A helical minibinder against xylose isomerase

The starting design is an 85-residue minibinder of three helices, modelled against xylose isomerase from Lactobacillaceae. Its second helix lies across a patch of target loops and helical segments, with the first helix joining in at one end.

Target sequence: MRKDFAVRAHDIPGTDDLELLTRNIKMRNIHTLAFAPAISLAATTHGGEKVSTGLANYVRRLFAAADIEIGTLSCYVNLIDPDINKRAKVINRFQHYLQLAPSFGTNIVATETGSVDPAFAFTEANFKPEPFETLLDTIAQLLPIAHEFGTFIALEPGVNHPLYSLERTEQLLTHFNYDPALALIIDPVNLILPEKDNVETILKEAFERFNSRIVAVHLKDYAWTPNAPRLLKTVVPGTGQVNFRQLLEIAEHYQPFGLKCLDELPNGQLDKTLELPVLAPYRS

Starting binder sequence: MSLEEFEREEEELFRMLQELKETNDAAYKEFFYLFARFMIVLDELRNSKGKSKKERRKLRKDLEALIKAMYELYREAKEEAEKKR

A model of the two together, with the target as the first chain:
Amino acid sequence: MRKDFAVRAHDIPGTDDLELLTRNIKMRNIHTLAFAPAISLAATTHGGEKVSTGLANYVRRLFAAADIEIGTLSCYVNLIDPDINKRAKVINRFQHYLQLAPSFGTNIVATETGSVDPAFAFTEANFKPEPFETLLDTIAQLLPIAHEFGTFIALEPGVNHPLYSLERTEQLLTHFNYDPALALIIDPVNLILPEKDNVETILKEAFERFNSRIVAVHLKDYAWTPNAPRLLKTVVPGTGQVNFRQLLEIAEHYQPFGLKCLDELPNGQLDKTLELPVLAPYRS
Amino acid sequence: MSLEEFEREEEELFRMLQELKETNDAAYKEFFYLFARFMIVLDELRNSKGKSKKERRKLRKDLEALIKAMYELYREAKEEAEKKR
């Protein structure tokens, strides 16, 4: 795979066995990861609570020996958890990841923006002003650490979160005077509205608005599903509504060196997805 | 309409959306789209201090049209329910 093509490390077998995980990534000719220590090293890190500089350096060295690098360090936490004590704990964790990211060999720490529902059940209540105000307060607490360590807070907008649109994303960036530590991950499937939108138009608009801020495009497929939350379900890539050829052409046009990351794969579907004809230019 | 008036409409429209979510799946789908668009345009109006008077006027007109469309959709859904009784 080209080095600008990424997968999630936890879609690959080898949880809590870094040597096995590394061999399994190398065997698939993958060079770049979205890496979540809380998932791939769940027991080792106690669910992501215990991540050290020593562990980060070890992971970096082991991956580098196999021509593997971390494109994004994943810290997907509820940045607006309604429980203020839990919210303080997730802020401390994200600050710690912002500090450790260089030891992992990346400068990008990735997250979605949380939910008013701790179970993340779909709710339009995230559209209200108060969840967004809470998000702004949380981001303000993260920025000083990002500045100190030269790392980026990469926010992934989506309709089940307070950062539910490109317009609200612009509002957040404007609020912080376009702080250079703020970055974006765009998964256009997370931003579409039922039956009226298409992901290609959303992705193009995101690039036109925020090109220099976009550090990764996430790739997943969907189908309109009448009884599902948001009226859609994630499906096996190539079986849904996404025109991946057009999506990838847009991403290559605006960012020829930007990350393209496979996201939300059904269990056991990574190897099939890697063989899709549309991904042939990315198979090296 | 003022920003404050639009924010009061937001509360009523949110209530209508929750009712349709429980009672009329087809109407809910269309109302959700309109409501999401309303919230997007409302956020743009909140962040419009640097925009021209013409641009702000357009945002207000778009919000008013969305409110009208959502009330019409809600009314039609309630009329459909009455016919089935």
């Amino acid at each position: 795979m080209r080095k600008d093509f990424a997968v999630r490390a936890h879609d690959i077998p080898g949880t809590d066995d870094l040597e096995l995980l590394t061999r399994n990534i190398k065997m698939r000719n993958i060079h770049t990861l979205a890496f979540a220590p809380a998932i791939s090293l769940a027991a080792t890190t106690h669910g992501g609570e215990k991540v050290s500089t020593g562990l980060a350096n070890y992971v970096r060295r082991l991956f580098a020996a196999a021509d593997i690098e971390i494109g994004t360090l994943s810290c997907y936490v509820n940045l607006i958890d309604p429980d203020i004590n839990k919210r303080a704990k997730v802020i401390n964790r994200f600050q710690h990841y912002l500090q450790l990211a260089p030891s992992f060999g990346t400068n990008i720490v990735a997250t979605e923006t949380g939910s008013v529902d701790p179970a993340f059940a779909f709710t339009e209540a995230n559209f209200k002003p108060e969840p967004f105000e809470t998000l702004l307060d949380t981001i303000a607490q993260l920025l000083p650490i990002a500045h100190e360590f030269g790392t980026f807070i990469a926010l992934e907008p989506g309709v089940n979160h307070p950062l539910y649109s490109l317009e609200r994303t612009e509002q957040l960036l404007t609020h912080f005077n376009y702080d250079p530590a703020l970055a974006l991950i765009i998964d256009p499937v997370n931003l579409i509205l039922p039956e009226k939108d298409n992901v290609e138009t959303i992705l193009k608009e995101a690039f036109e608005r925020f090109n220099s801020r976009i550090v990764a495009v996430h790739l997943k497929d969907y189908a309109w599903t009448p009884n599902a939350p948001r009226l859609l379900k994630t499906v096996v890539p190539g079986t849904g509504q996404v025109n991946f050829r057009q999506l990838l052409e847009i991403a290559e046009h605006y960012q020829p060196f930007g990350l393209k990351c496979l996201d939300e794969l059904p269990n056991g579907q990574l190897d099939k997805t890697l063989e899709l004809p549309v991904l042939a230019p990315y198979r090296s | 309409m003022s920003l404050e008036e639009f924010e009061r409409e937001e509360e009523e429209l949110f209530r209508m959306l929750q009712e349709l979510k429980e009672t009329n799946d087809a109407a809910y789908k269309e109302f959700f789209y309109l409501f999401a668009r309303f919230m997007i345009v409302l956020d743009e109006l909140r962040n419009s201090k640097g925009k021209s008077k013409k641009e702000r006027r357009k945002l207000r007109k778009d919000l008013e049209a969305l409110i009208k469309a959502m009330y019409e959709l809600y009314r039609e859904a309630k009329e459909e329910a009455e016919k089935k009784r």

Every statement about binding here comes from a prediction, and the structures too are computed rather than measured.

Binder residues F14, L17, Q18, K21 and Y28 gather around the target's E124. Along helix 2, binder F32, A36 and M39 rest on target F127, while binder R37 and D43 form salt bridges with target D197 and R168, respectively. Throughout, residues numbered above 100 belong to the target and the rest to the binder. Each round makes one or two replacements in the incumbent, the best design so far.

Round 1 makes E10->M in helix 1, where the glutamate only grazes target P129. The verdict on predicted binding: worsened, so the starting design stays. The variant has no reliable modelled placement, and so faint an original contact does not explain the loss.

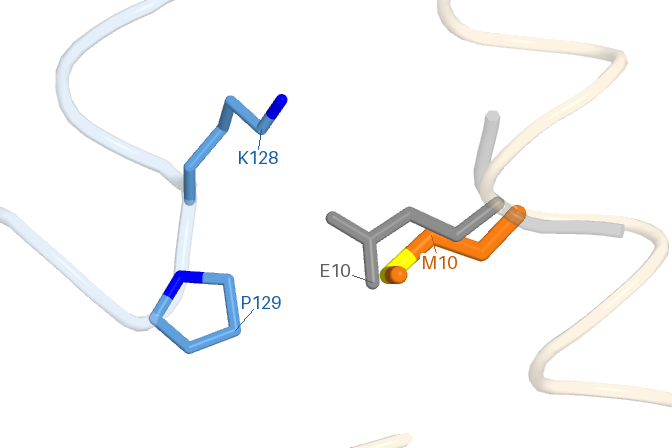
E10->M near target K128 and P129, with the old side chain in gray, the new one in orange and target residues in blue. Each close-up shows one of several predicted models, with close polar atoms joined by dashes; the text follows the consensus of the predictions, so the two can differ.

Round 2 makes A36->G/I40->A in helix 2. A36 rests on target F127 and L193, and I40 on S165 and E167. The pair greatly weakens predicted binding and is dropped. No dependable bound arrangement emerges. Both replacements remove packing surface, and glycine also tends to loosen a helix, so either could be responsible.

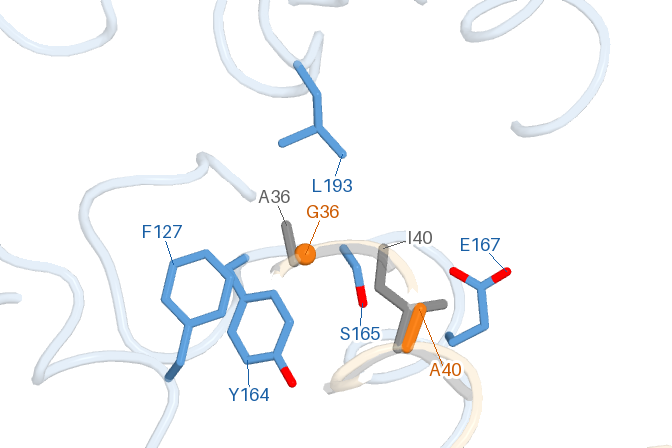
A36->G/I40->A laid onto the earlier design's pose, with target F127, Y164, S165, E167 and L193.

Round 3 tries M39->F, at a helix 2 methionine lying against target F127 and Y164. I'd call it a heavy loser for predicted binding, and methionine stays. The variant cannot be placed with confidence. A rigid ring probably fails to fit where a flexible chain can bend around two aromatic neighbours.

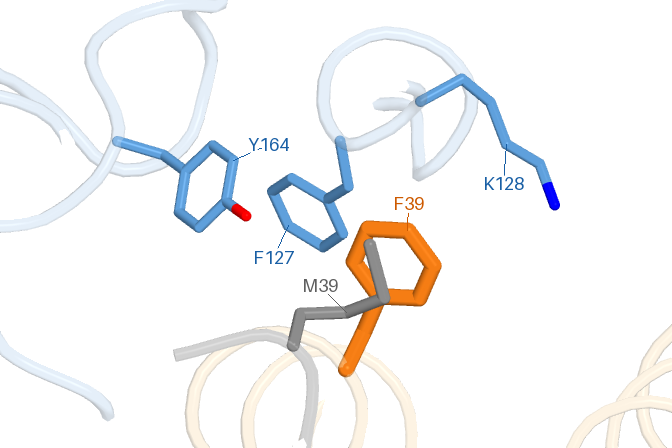
M39->F with target F127, K128 and Y164.

Round 4 makes Q18->K/E44->K. Q18 in helix 1 hydrogen bonds to target E124, and E44 in helix 2 sits near another acid, target E167. The verdict on predicted binding: greatly improved, and this variant becomes the incumbent. K18 lies against E124 and K44 against E167, while binder R37 gains a hydrogen bond to the backbone of P194. Removing a repulsion and placing positive charge beside two acids is the likely benefit, though the two contributions cannot be separated.

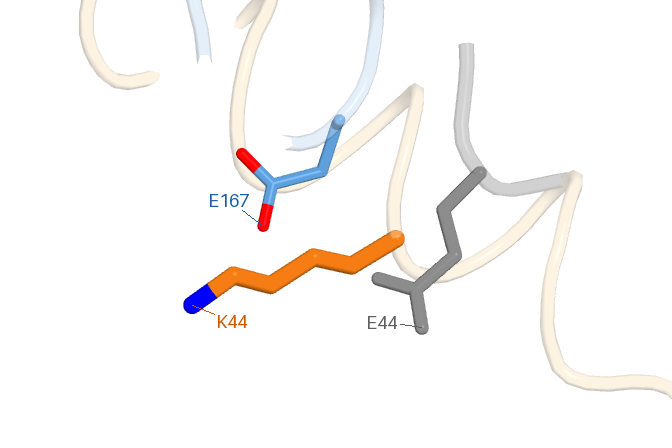
E44->K beside target E167.

Round 5 tries A69->K in helix 3, where the alanine has no lasting contact with the target. The replacement improves predicted binding and is carried forward. K69 forms a salt bridge with target E195, suggesting that a long, positive side chain can reach an acid beyond alanine's range.

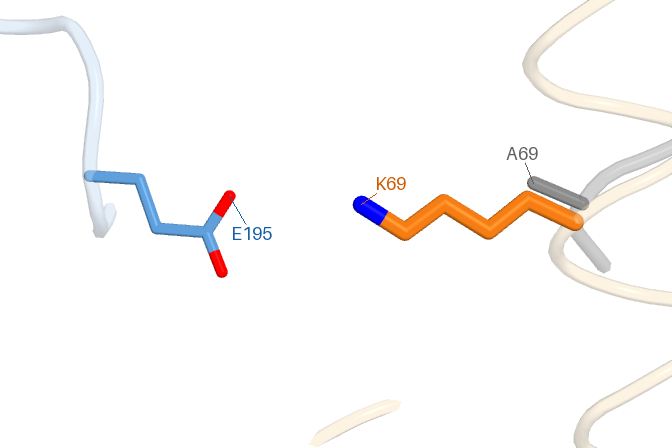
A69->K with target E195.

Round 6 makes K18->I/F32->L. K18 touches target E124, and F32 is surrounded by F122, T123, E124, F127 and V159. I'd call the pair about neutral for predicted binding, so the incumbent stands. I18 still meets E124, while L32 keeps F122, T123 and E124 but no longer reaches F127 or V159. Elsewhere, binder Y33 gains a hydrogen bond to the E195 backbone, and F14 and K29 lose some packing. Leucine seems to supply enough hydrophobic bulk, at least in this pairing.

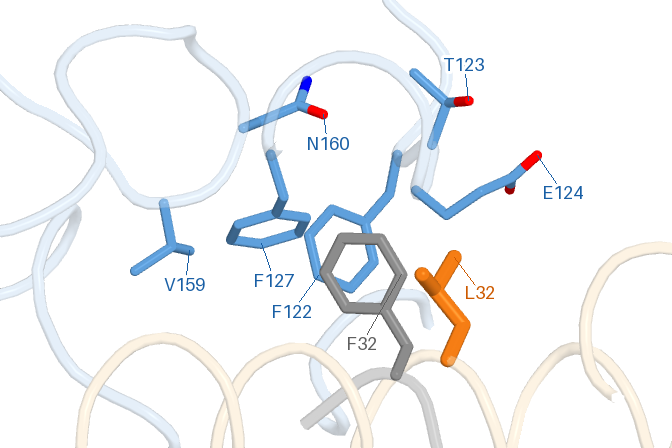
F32->L among target F122, T123, E124, F127, V159 and N160.

Round 7 makes Y33->V/D62->E. Y33 in helix 2 contacts target F122, L193, P194, R230 and L231 and hydrogen bonds to the R230 backbone. D62 in helix 3 has no regular target partner. The verdict on predicted binding: improved, and both replacements join the incumbent. V33 gives up F122 and the hydrogen bond but holds the other contacts, and E62 remains free. Binder K29 shifts from P229 and L231 to N227 and A228, bonding to the N227 backbone, while R37 loses its bond to P194. The smaller valine may let the helix settle better against these loops, but it is not tested alone.

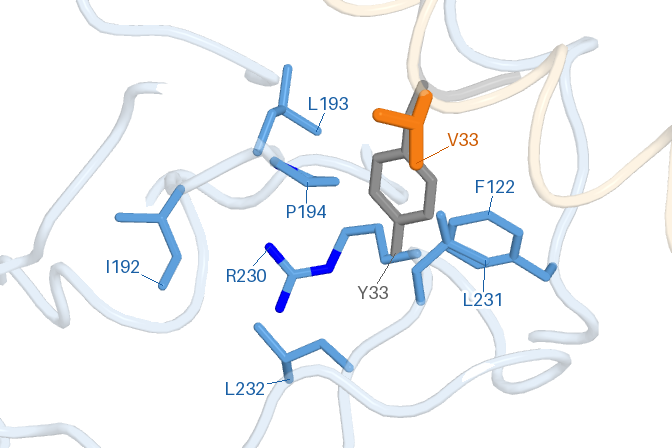
Y33->V with target residues including F122, L193, P194, R230 and L231.

Round 8 makes L17->I/K29->N. L17 in helix 1 leans on target E124, and K29 in helix 2 holds N227 and A228 as just described. The pair has essentially no effect on predicted binding and is not kept. I17 still touches E124, and N29 preserves both the backbone hydrogen bond and the A228 contact, which may be why little changes. Binder K21 loses its salt bridge to E124 as Y28 and F35 make new contacts there.

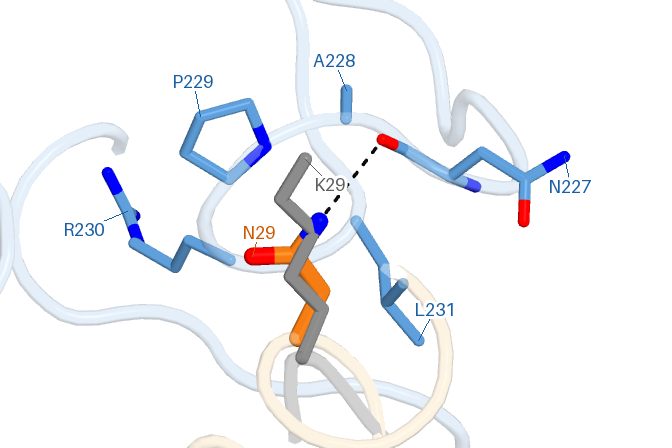
K29->N beside the target stretch from N227 to L231.

Round 9 tries A36->M, at the alanine facing target F127 and L193. I'd call it a loser for predicted binding, and alanine stays. M36 additionally reaches V159 and Y164, but binder M39 loses its hold on F127. The longer side chain probably crowds a spot that is already well filled, so touching more of the target brings no gain.

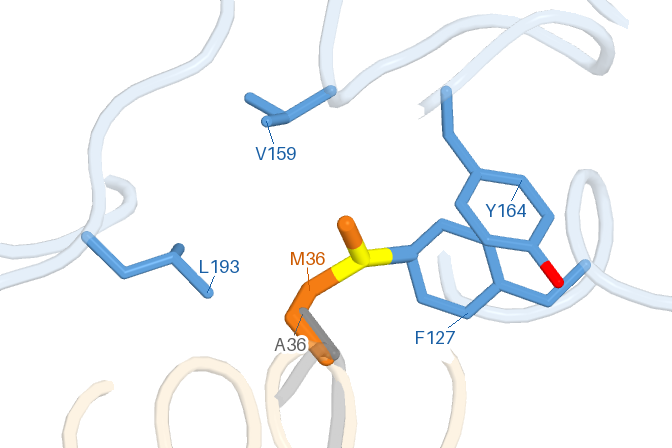
A36->M with target F127, V159, Y164 and L193.

Round 10 makes F32->V/V33->A. In the incumbent, F32 lies against target F122, T123 and F127, and V33 against L193, P194, R230 and L231. The verdict on predicted binding: worsened, and neither is kept. V32 touches only F122 and E124, and A33 only P194. Shrinking both neighbours probably leaves the hydrophobic centre underfilled, and a new salt bridge from binder E62 to target K196 does not make up the difference.

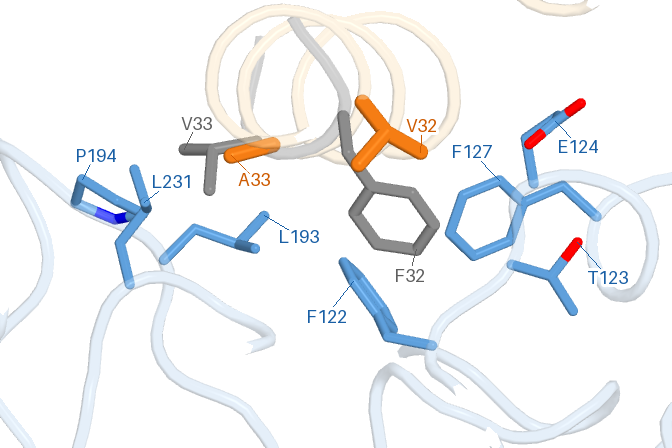
F32->V/V33->A with target F122, T123, E124, F127, L193, P194 and L231.

Round 11 makes L17->I/R37->A. L17 touches target E124, while R37 in helix 2 lies along L193, hydrogen bonds to its backbone and pairs with D197. These replacements leave predicted binding about where it was, and the incumbent stays. I17 keeps its contact, but A37 merely brushes L193. The arginine's polar bonds may be worth little, or contacts gained elsewhere, including binder E62 with target K196, may compensate.

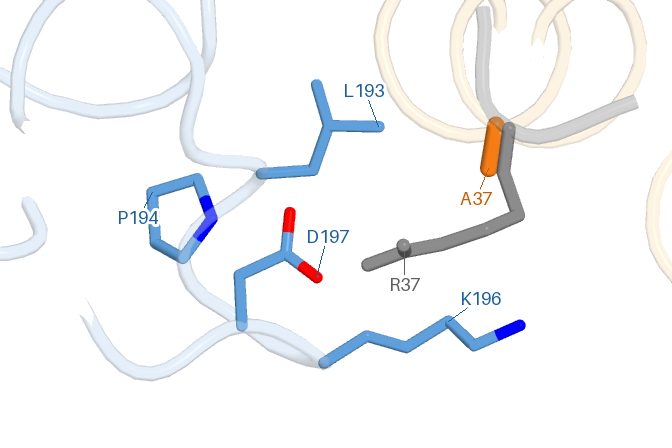
R37->A with target L193, P194, K196 and D197.

Round 12 makes E30->D/D43->E in helix 2. E30 rests on target L231, and D43 hydrogen bonds to Y164, touches E167 and forms a salt bridge with R168. I'd call the pair roughly neutral for predicted binding, and it is not adopted. D30 hardly reaches L231. E43 stays against E167 but trades Y164 and R168 for a hydrogen bond to Q171. This polar edge appears to accept more than one arrangement.

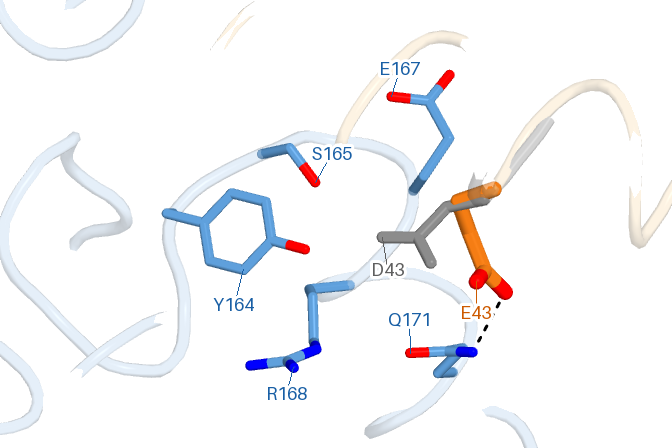
D43->E with target Y164, S165, E167, R168 and Q171.

Round 13 makes K21->Y/K44->L. K21 in helix 1 forms a salt bridge with target E124, and K44 lies against E167. The verdict on predicted binding: greatly worsened, so both lysines stay. The variant has no trustworthy position on the target. Losing positive charge beside both acids is a plausible cause. The K21 salt bridge also disappears in rounds 8 and 11 without a net cost, so that bond alone is unlikely to explain the drop.

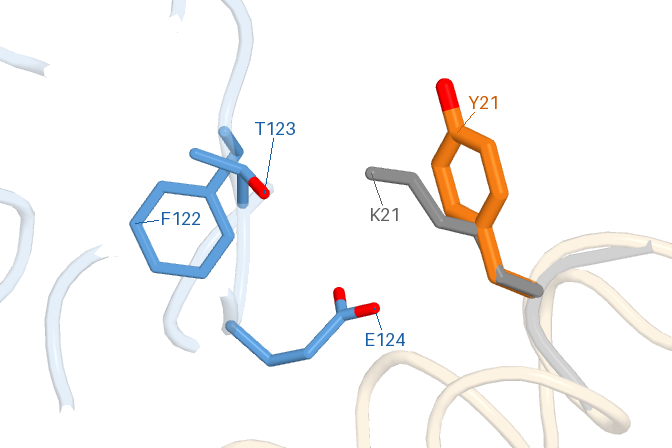
K21->Y laid onto the earlier design's pose, with target F122, T123 and E124.

Round 14 makes A26->S/F32->E in helix 2. A26 just skims target N227, and F32 sits on F122, T123 and F127. The pair sharply weakens predicted binding and is discarded. S26 hydrogen bonds to N227. E32 keeps F122 and bonds to the E124 backbone, but loses T123 and F127 and brings its negative charge close to that of E124. An acid in this hydrophobic spot probably costs more than the new hydrogen bonds return.

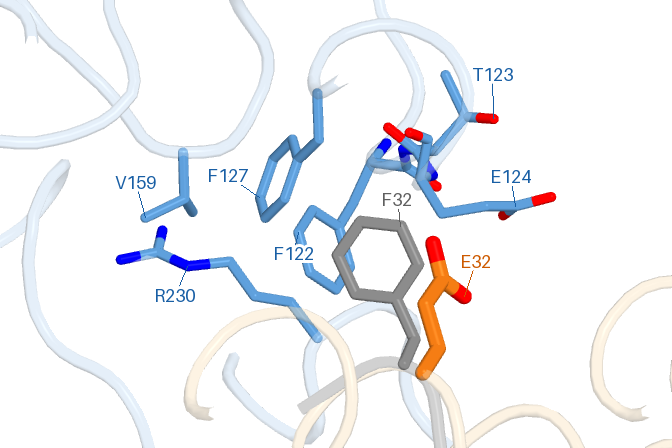
F32->E with target F122, T123, E124, F127, V159 and R230.

Round 15 makes F14->M/F32->H. F14 in helix 1 covers target E124, A125 and K128, and F32 again meets F122, T123 and F127. I'd call the pair a loser for predicted binding, and the incumbent holds. M14 loses A125, and H32 loses F127 while bonding to the E124 backbone. Binder K18 and K21 let go of E124, with K18 ending up near the positive K128. Histidine's polar ring may be a poor substitute here, though the methionine could share the blame.

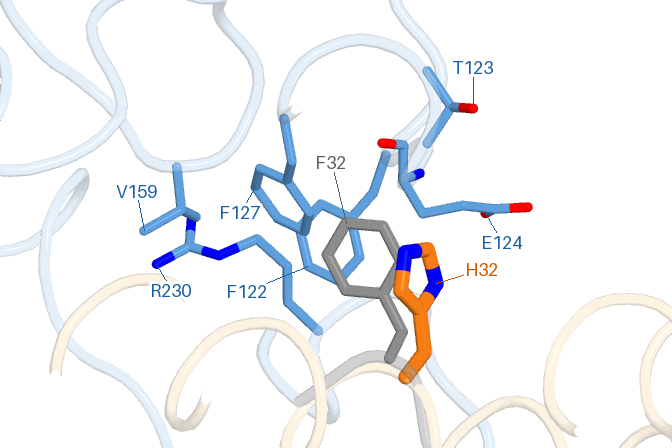
F32->H with target F122, T123, E124, F127, V159 and R230.

The best design overall is the incumbent from round 7, carrying Q18->K/Y33->V/E44->K/D62->E/A69->K. It is predicted to bind far better than the start, with a confidently modelled interface.

Final binder sequence: MSLEEFEREEEELFRMLKELKETNDAAYKEFFVLFARFMIVLDKLRNSKGKSKKERRKLRKELEALIKKMYELYREAKEEAEKKR

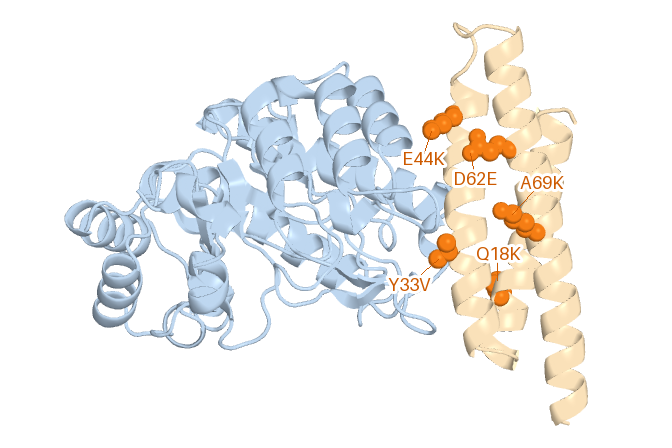
The whole final complex, with the target in pale blue, the binder in pale orange and side chains that differ from the start as orange spheres.

The predictions favor a binder whose second helix brings closely sized hydrophobic side chains to target F122, F127, Y164 and L193. Binder position 32 suits a large nonpolar residue: phenylalanine works and leucine appears tolerated, while variants with valine, histidine or glutamate fare worse, each alongside a second replacement. The favored neighbours are valine at 33, a small alanine at 36, a flexible methionine at 39 and isoleucine at 40, although the evidence at 33 and 40 also comes from pairs.

Around that centre, the predictions favor positive charge facing the target's acids, with lysines at binder positions 18 and 21 near E124 and at 44 near E167. Lysine at 69 helps too, though its salt bridge to E195 is not among the final modelled contacts. Positions 17, 29, 30, 37 and 43 accept the replacements tried. The things to avoid are added bulk at 36 or 39, trimming the central side chains too far, acids beside E124 or E167, removing the lysines at 21 and 44 together and, for reasons the contacts leave open, methionine at 10.